# Mutating a minibinder against a Lactobacillaceae alpha/beta hydrolase

The target is an alpha/beta hydrolase fold-3 domain-containing protein from Lactobacillaceae: MTKTAAEERQAQRDREQPITTDQWAVEQTRTEKFVLTSGDTANLYIHTPNFVPSQGIVIDFHGSGFVHLHNDHDTYFCRRLSAATQYTVLDFDYPLAPEHPFPAALDACDELVKYVQTHYTDYSEAPAQRLILCGHSAGGNLVIGTQMRALARHQPVVTLAILDYPALDLDTDPDDKYYPTGAVIPSEQAKLFNRFYRKNIPLGNPYVSPVLAKPADLVGFPPTLIHTADHDTLADEAEQFGRHLVAAHTPVTMHRYLNSLHGFTVSLTGDYQASFLAMVQAIQAL

The starting binder has 87 residues: MDVDDVIREAGPGATATLKRDDPDSPYVVVATVRKRDDGRADLTIEKRNRDNPDDVAKLSFMPVPSDRLADDVKEFLGDEVTSAVIA

Predicted starting complex, target first:
């Protein structure tokens, strides 16, 4: 028997822990409705530094398996990042499967990236106009998709891509993946996510499964930071993508965090503080 | 110098630094291997363009099983390196 999206989202809500420490007092959050070319809208949560000029823009795509709702932990990560970097963080609640299967989320994320590139001063007055994409799990898939489209269309890439335990292989049967001790995404859940998102898309599409992108098609990909967790079924596919970037001569920093599970930077477990610090340092070094 | 030999010579607790500096390439590639006491190793790879300091790749694989370590190093450095130091 297969769960519905409503049942899976209810299970997600039942597992969510409240944020018990409020460190949000120094950051402002406002909400815009971002209008898609389809006519649909998506929430854009805009987190800005208090009392100092914004140093640039990060666009963040939350983890979800392409199905899970944006939640308070996703907000907290973005507010922490804004506070630590003094960047505006655009926290995008992109369309979810199964209501909006592939390519709806990718199209929406691509529209937002292009909009921000041409309307940068709506969100930051920083003269260098640095634009960073940060994606967690399924959101990392979407980061890569937007940048591969930019390359294929001879359009500008972003300043830095941050891929946090990204989900890059929806083609391999989840039963055939390696499950390290403590892995938190069961095979049946991964099958559900994949079925809702890819629907009828044939195998072999690198916009569904970016691990399939060949190095030749990645020449010019933006400088990239990749973080993986050693107790995550997705670590191998993320690291394989990193190897493709190395073969494409892309500037890349990749680090596997020990004693860490899928989602660790957002759930605040394992080596999340070290991972977060490395992200902040990579942004500050720009 | 043969990568297989360097990896074999580095015992538990040792750190091997292997470097490929091919004059026909703009890239210098360095692997650092720290052998753990449990038979696994921590591997880092640094690939730098000597003509462009912003063109750098830094990868960390922690841990790597002993039976895959040499192959993982050779993926980035090839079978032979220009220098190696074991400490």
């Amino acid at each position: 028997m297969t769960k519905t999206a409503a049942e899976e989202r209810q299970a997600q809500r039942d597992r969510e822990q409240p944020i018990t420490t409020d460190q949000w007092a120094v950051e402002q959050t406002r909400t815009e409705k971002f209008v898609l070319t389809s006519g649909d809208t998506a929430n854009l949560y805009i987190h800005t530094p208090n009392f100092v000029p914004s140093q640039g823009i990060v666009i963040d795509f939350h983890g979800s398996g392409f199905v899970h709702l944006h939640n308070d932990h996703d907000t907290y990560f973005c507010r922490r990042l804004s506070a630590a970097t003094q960047y505006t963080v655009l926290d995008f609640d992109y369309p979810l499967a199964p209501e909006h299967p592939f390519p709806a989320a990718l199209d929406a994320c691509d529209e937002l990236v292009k909009y921000v590139q041409t309307h940068y001063t709506d969100y930051s007055e920083a003269p260098a106009q640095r634009l960073i994409l940060c994606g967690h799990s399924a959101g990392g898939n979407l980061v890569i998709g937007t940048q591969m489209r930019a390359l294929a269309r001879h359009q500008p890439v972003v300043t830095l891509a941050i891929l946090d335990y990204p989900a890059l292989d929806l083609d391999t049967d989840p039963d055939d993946k390696y499950y390290p001790t403590g892995a938190v995404i069961p095979s049946e859940q991964a099958k559900l996510f994949n079925r809702f998102y890819r629907k009828n898309i044939p195998l072999g599409n690198p916009y569904v499964s970016p691990v399939l992108a060949k190095p030749a098609d990645l020449v010019g990909f933006p400088p990239t930071l990749i973080h993986t967790a050693d107790h995550d079924t997705l670590a191998d596919e993320a690291e394989q993508f990193g190897r493709h970037l190395v073969a494409a001569h892309t500037p890349v920093t990749m680090h596997r965090y020990l004693n860490s599970l899928h989602g660790f930077t957002v759930s605040l477990t394992g080596d999340y503080q070290a991972s977060f610090l490395a992200m902040v340092q990579a942004i500050q070094a720009l | 110098m043969d990568v297989d030999d360097v990896i074999r010579e580095a015992g538990p607790g040792a750190t091997a630094t292997l470097k490929r500096d091919d004059p026909d390439s703009p890239y210098v590639v360095v692997a650092t291997v720290r052998k753990r006491d449990d038979g696994r190793a921590d591997l880092t790879i640094e690939k730098r363009n000597r003509d462009n300091p912003d063109d750098v790749a830094k990868l960390s694989f922690m841990p790597v099983p002993s039976d895959r370590l040499a192959d993982d190093v050779k993926e980035f450095l090839g079978d032979e390196v220009t220098s190696a130091v074991i400490a």

The site is the target strand from V252 to R256, its flanking loops, and a helix bearing E239, R243 and V246. Binder strand 4 pairs with that strand through backbone hydrogen bonds, while binder helix 2 meets the target helix.

All structures and binding effects here are computed, not measured. Each candidate is built on and compared with the reference, the best design so far.

## P63K/F76I

Binder loop residue P63 grazes target R256 and L258, and F76 in helix 2 rests on target V246. What do lysine and isoleucine do here?

Result: Predicted affinity decreases, and no reliable pose emerges. Losing proline's rigidity or the aromatic contact could be responsible, but the two cannot be separated.

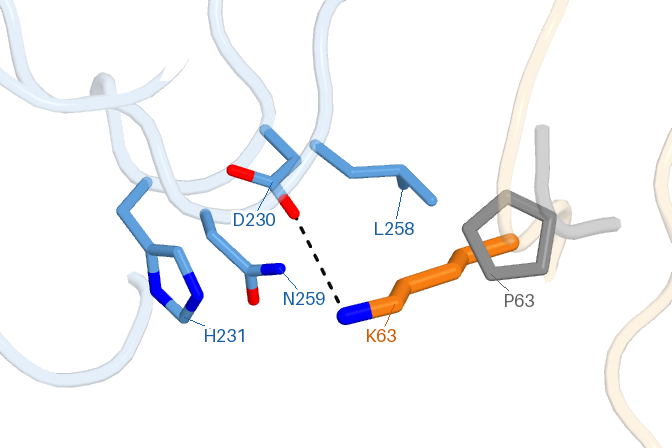
P63K near target D230, H231, L258 and N259, with the old side chain gray, the new one orange and target residues blue. Here and below, any dashes link polar atoms that lie close in one sampled model; the text goes by what most predictions agree on, which may be fewer bonds.

## V30T

V30, in binder strand 2, makes no lasting target contact. Does a polar side chain of similar shape matter?

Result: Predicted affinity is essentially unchanged, and the mutation is not kept. Threonine also stays clear of the target, which probably explains the indifference.

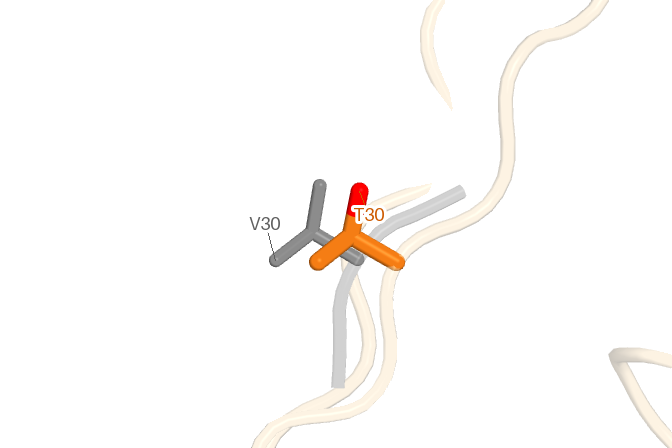
V30T, with no target residue near enough to draw.

## A57F

A57, in binder strand 4, lightly touches target V246, T250 and V252. What happens with a large aromatic ring there?

Result: Predicted affinity decreases sharply. The binder cannot be placed with confidence, perhaps because the paired strands leave little room for phenylalanine.

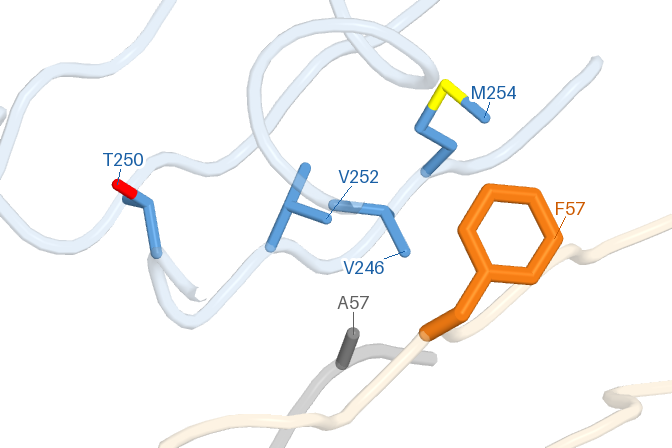
A57F among target V246, T250, V252 and M254.

## Y27H/L59F

Binder Y27 in strand 2 lies against target H249, and L59 in strand 4 against target V246 and M254. How do histidine and phenylalanine compare?

Result: There is a large decrease in predicted affinity, with no dependable pose. A rigid ring may fit poorly in leucine's place, though losing the tyrosine could also matter.

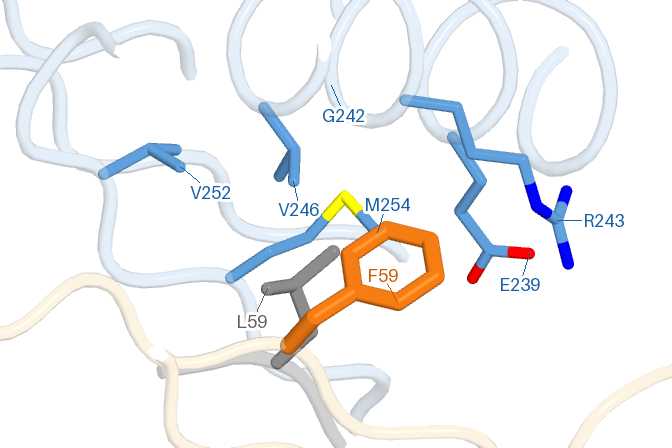
L59F laid onto the reference pose, near target V246, V252 and M254.

## F61H/M62I

In binder strand 4, F61 packs against target E239, R243 and M254, while M62 brushes target R256 and L258. What follows from a polar ring and a branched neighbor?

Result: Predicted affinity increases, and this candidate becomes the reference. H61 still packs against E239 and M254 and now hydrogen bonds to E239. The I62 backbone pairs with target M254 and R256.

The pose shifts too. Binder R40 gains a salt bridge to target D230 and contact with L258, and binder D55 replaces K47 in bonding to target H249. Backbone bonds from binder V56 to target V252 and binder K58 to target M254 disappear. Histidine plausibly suits the acidic E239 better than phenylalanine does, but neither mutation is tested alone.

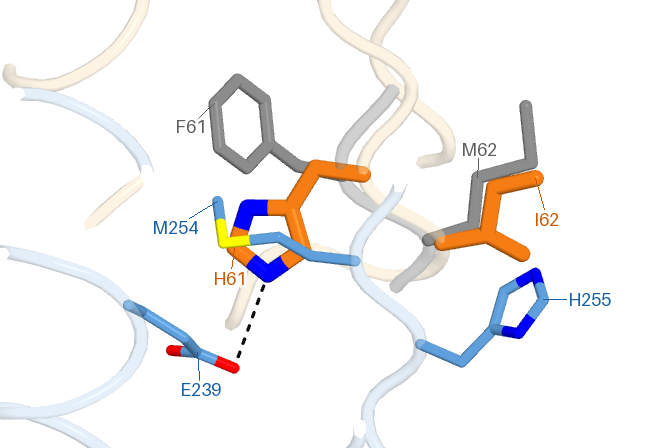
F61H/M62I beside target E239, M254 and H255, with the old binder laid onto the new pose.

## H61D/E75D

Binder H61 bonds to target E239 and touches M254; E75, in helix 2, packs against target R243 and forms a salt bridge with it. Can aspartate serve in both places?

Result: Predicted affinity decreases steeply. Neither aspartate holds a target contact, and the pose moves, restoring some starting bonds but losing those of binder R40 and D55. D61 may be repelled by E239, and D75 may lack reach.

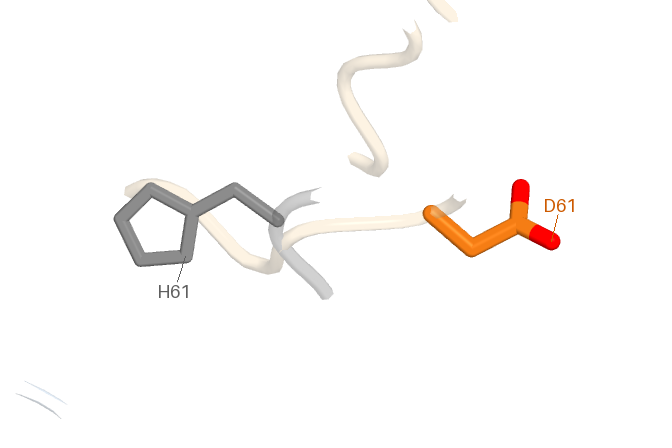
H61D, with the old binder laid onto the new pose and no target residue close enough to draw.

## E75K

Binder E75 pairs with the positive target R243. What does reversing its charge do?

Result: A large decrease in predicted affinity follows, and the pose becomes uncertain. Lysine probably turns an attraction into a repulsion.

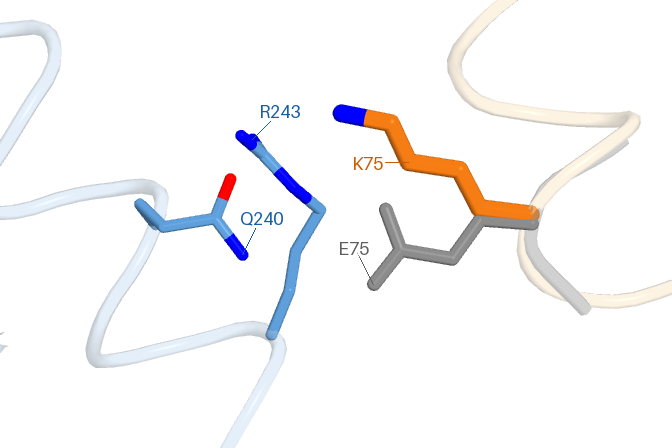
E75K laid onto the reference pose, near target Q240 and R243.

## D38M/R40W

Binder loop residue D38 skims target L258, while R40 in strand 3 lies on L258 and bridges to target D230. Does this edge suit hydrophobic side chains?

Result: Predicted affinity decreases greatly, leaving no convincing pose. Tryptophan cannot make the salt bridge, a likely cost, although its bulk or the methionine may contribute.

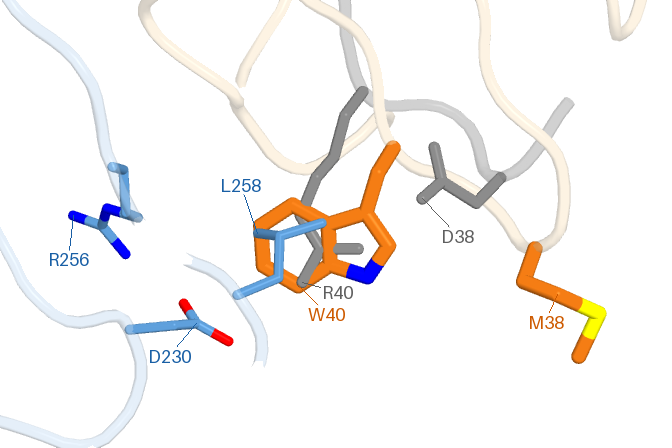
D38M/R40W near target D230, R256 and L258.

## K47R

K47, in binder strand 3, now only grazes target H249. What does the longer arginine bring?

Result: Predicted affinity decreases. R47 hydrogen bonds to H249 and packs against it, but binder L59 loses target M254 and binder E75 loses target R243. The local gain seems to cost more valuable contacts elsewhere.

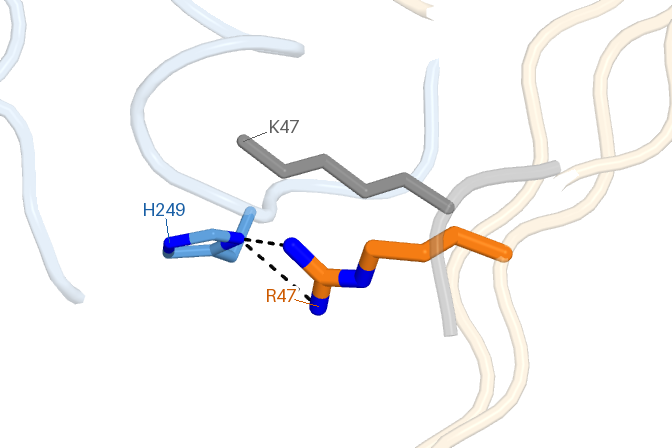
K47R beside target H249.

## D72Q/E75W

D72 and E75, in binder helix 2, both pack against target R243 and form salt bridges with it. How do an amide and an aromatic ring fare?

Result: The decrease in predicted affinity is large, and no trustworthy pose is found. Removing both negative partners of R243 is the likely cause.

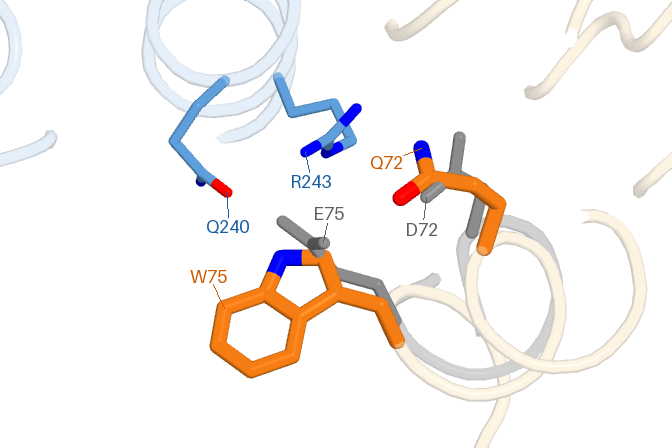
D72Q/E75W laid onto the reference pose, near target Q240 and R243.

## R36H

R36, in binder strand 2, makes only glancing contact with target L258. Does histidine change anything?

Result: Predicted affinity increases, and R36H joins the reference. H36 has no stable target contact, but binder K47 gains hydrogen bonds to the backbone of target V246 and A247. The effect appears indirect, and the contacts do not show how it arises.

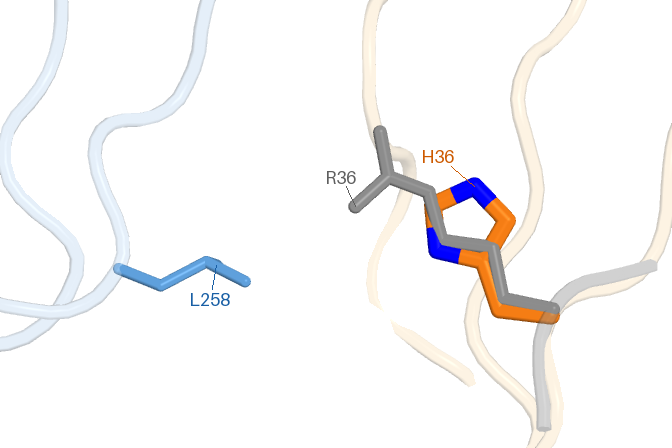
R36H near target L258.

## H61Y/E75Y

Binder H61 engages target E239 and M254, and binder E75 bridges to target R243. What if both become tyrosine?

Result: This pair decreases predicted affinity. Y61 keeps histidine's contacts, whereas Y75 touches R243 without a salt bridge. Binder K47 also loses its bond to target V246, and binder D72 its packing on R243. The missing charge is a plausible cause, though not an isolated one.

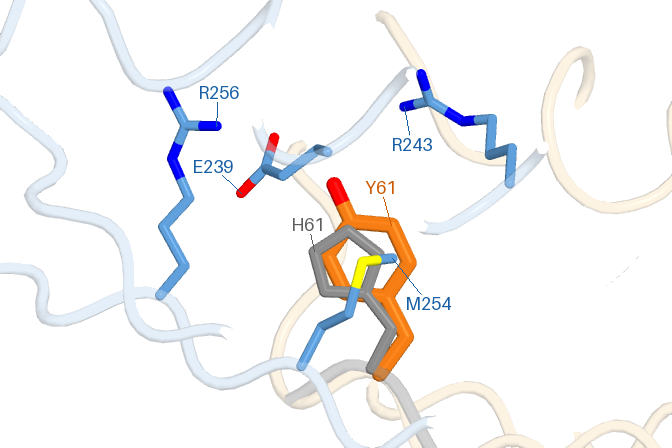
H61Y among target E239, R243, M254 and R256.

## I62M/D72V

Binder I62 pairs its backbone with target M254 and R256 and leans on H255; binder D72 bridges to target R243. What do methionine and valine do?

Result: Predicted affinity holds about level, so the reference stays. M62 preserves its position's contacts, and V72 touches R243 without the bridge. Binder K47 loses its backbone bonds, but binder R68 no longer sits near the like-charged R243, so gains and losses may cancel.

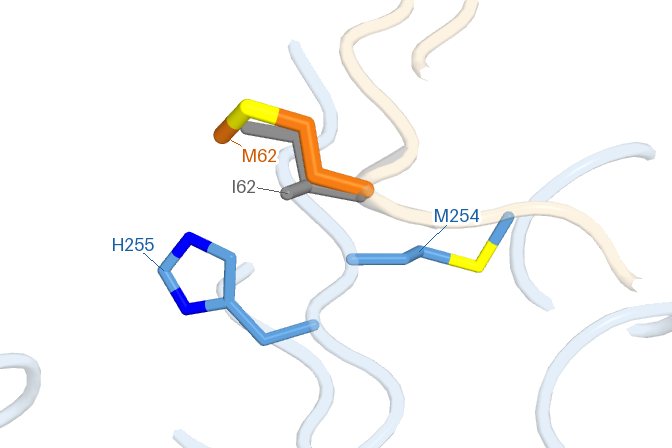
I62M beside target M254 and H255.

## I62M/P63T

Next to binder I62 and its backbone pairing, P63 now packs against target R256 and L258. How does methionine fare alongside a threonine here?

Result: Predicted affinity decreases markedly, with no reliable pose. Because the previous candidate tolerates M62, suspicion falls on losing proline, which may both shape the loop and supply packing.

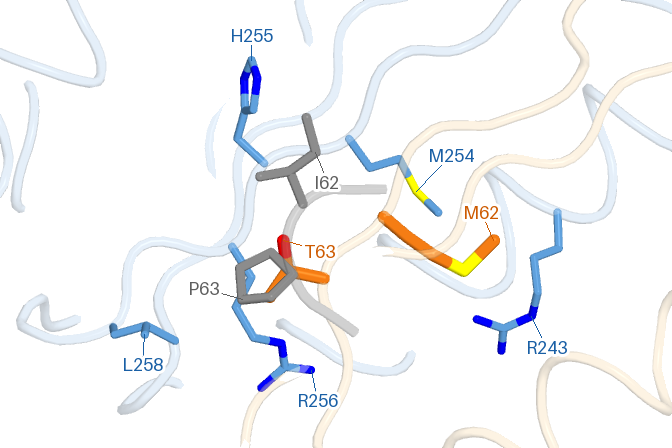
I62M/P63T laid onto the reference pose, near target M254, H255, R256 and L258.

## V30T/I62M

Binder V30 has no steady partner on the target, while I62 lies along target M254, H255 and R256. What happens when these two familiar mutations meet?

Result: Predicted affinity increases, and both are carried forward. T30 remains out of contact and M62 makes the same contacts as isoleucine, so the interface does not explain the gain, and neither mutation earns sole credit.

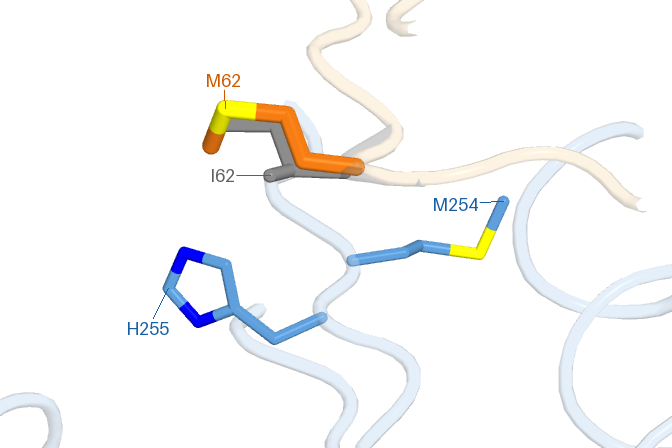
I62M next to target M254 and H255.

## E75D

Binder E75 offers target R243 both packing and charge. What if the side chain is one carbon shorter?

Result: Predicted affinity decreases sharply. D75 keeps the salt bridge but loses the packing, and binder K47 loses its bond to target V246. Glutamate's length apparently matters along with its charge.

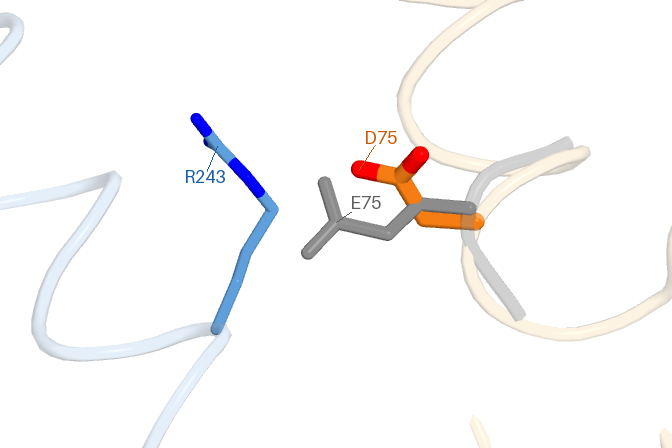
E75D beside target R243.

## What the target wants from a binder

The best design carries V30T/R36H/F61H, with position 62 back to methionine, and its predicted affinity is far above that of the start: MDVDDVIREAGPGATATLKRDDPDSPYVVTATVRKHDDGRADLTIEKRNRDNPDDVAKLSHMPVPSDRLADDVKEFLGDEVTSAVIA

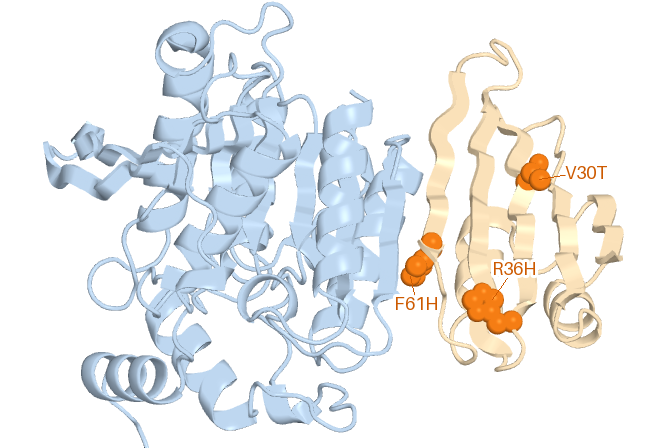
The final complex, with the target pale blue, the binder pale orange and side chains that differ from the start as orange spheres.

The predictions favor a binder strand whose backbone, at positions 58, 60 and 62, pairs with target V252, M254 and R256. Along it, they favor a small residue at 57, leucine at 59 against target V246 and M254, and histidine at 61 to bond with target E239. Position 62 accepts methionine or isoleucine, while proline seems preferred at 63.

Around target R243, the favored binder has glutamate at 75 and phenylalanine at 76, with D72 apparently more negotiable. At the edges, binder R40 pairs with target D230, and binder K47 reaches the backbone of target V246 and A247.

The predictions argue against bulk at binder position 57, a shorter or positive side chain at 75, and arginine at 47. Paired mutations also caution, less directly, against phenylalanine at 59, aspartate at 61, and replacing R40 or P63.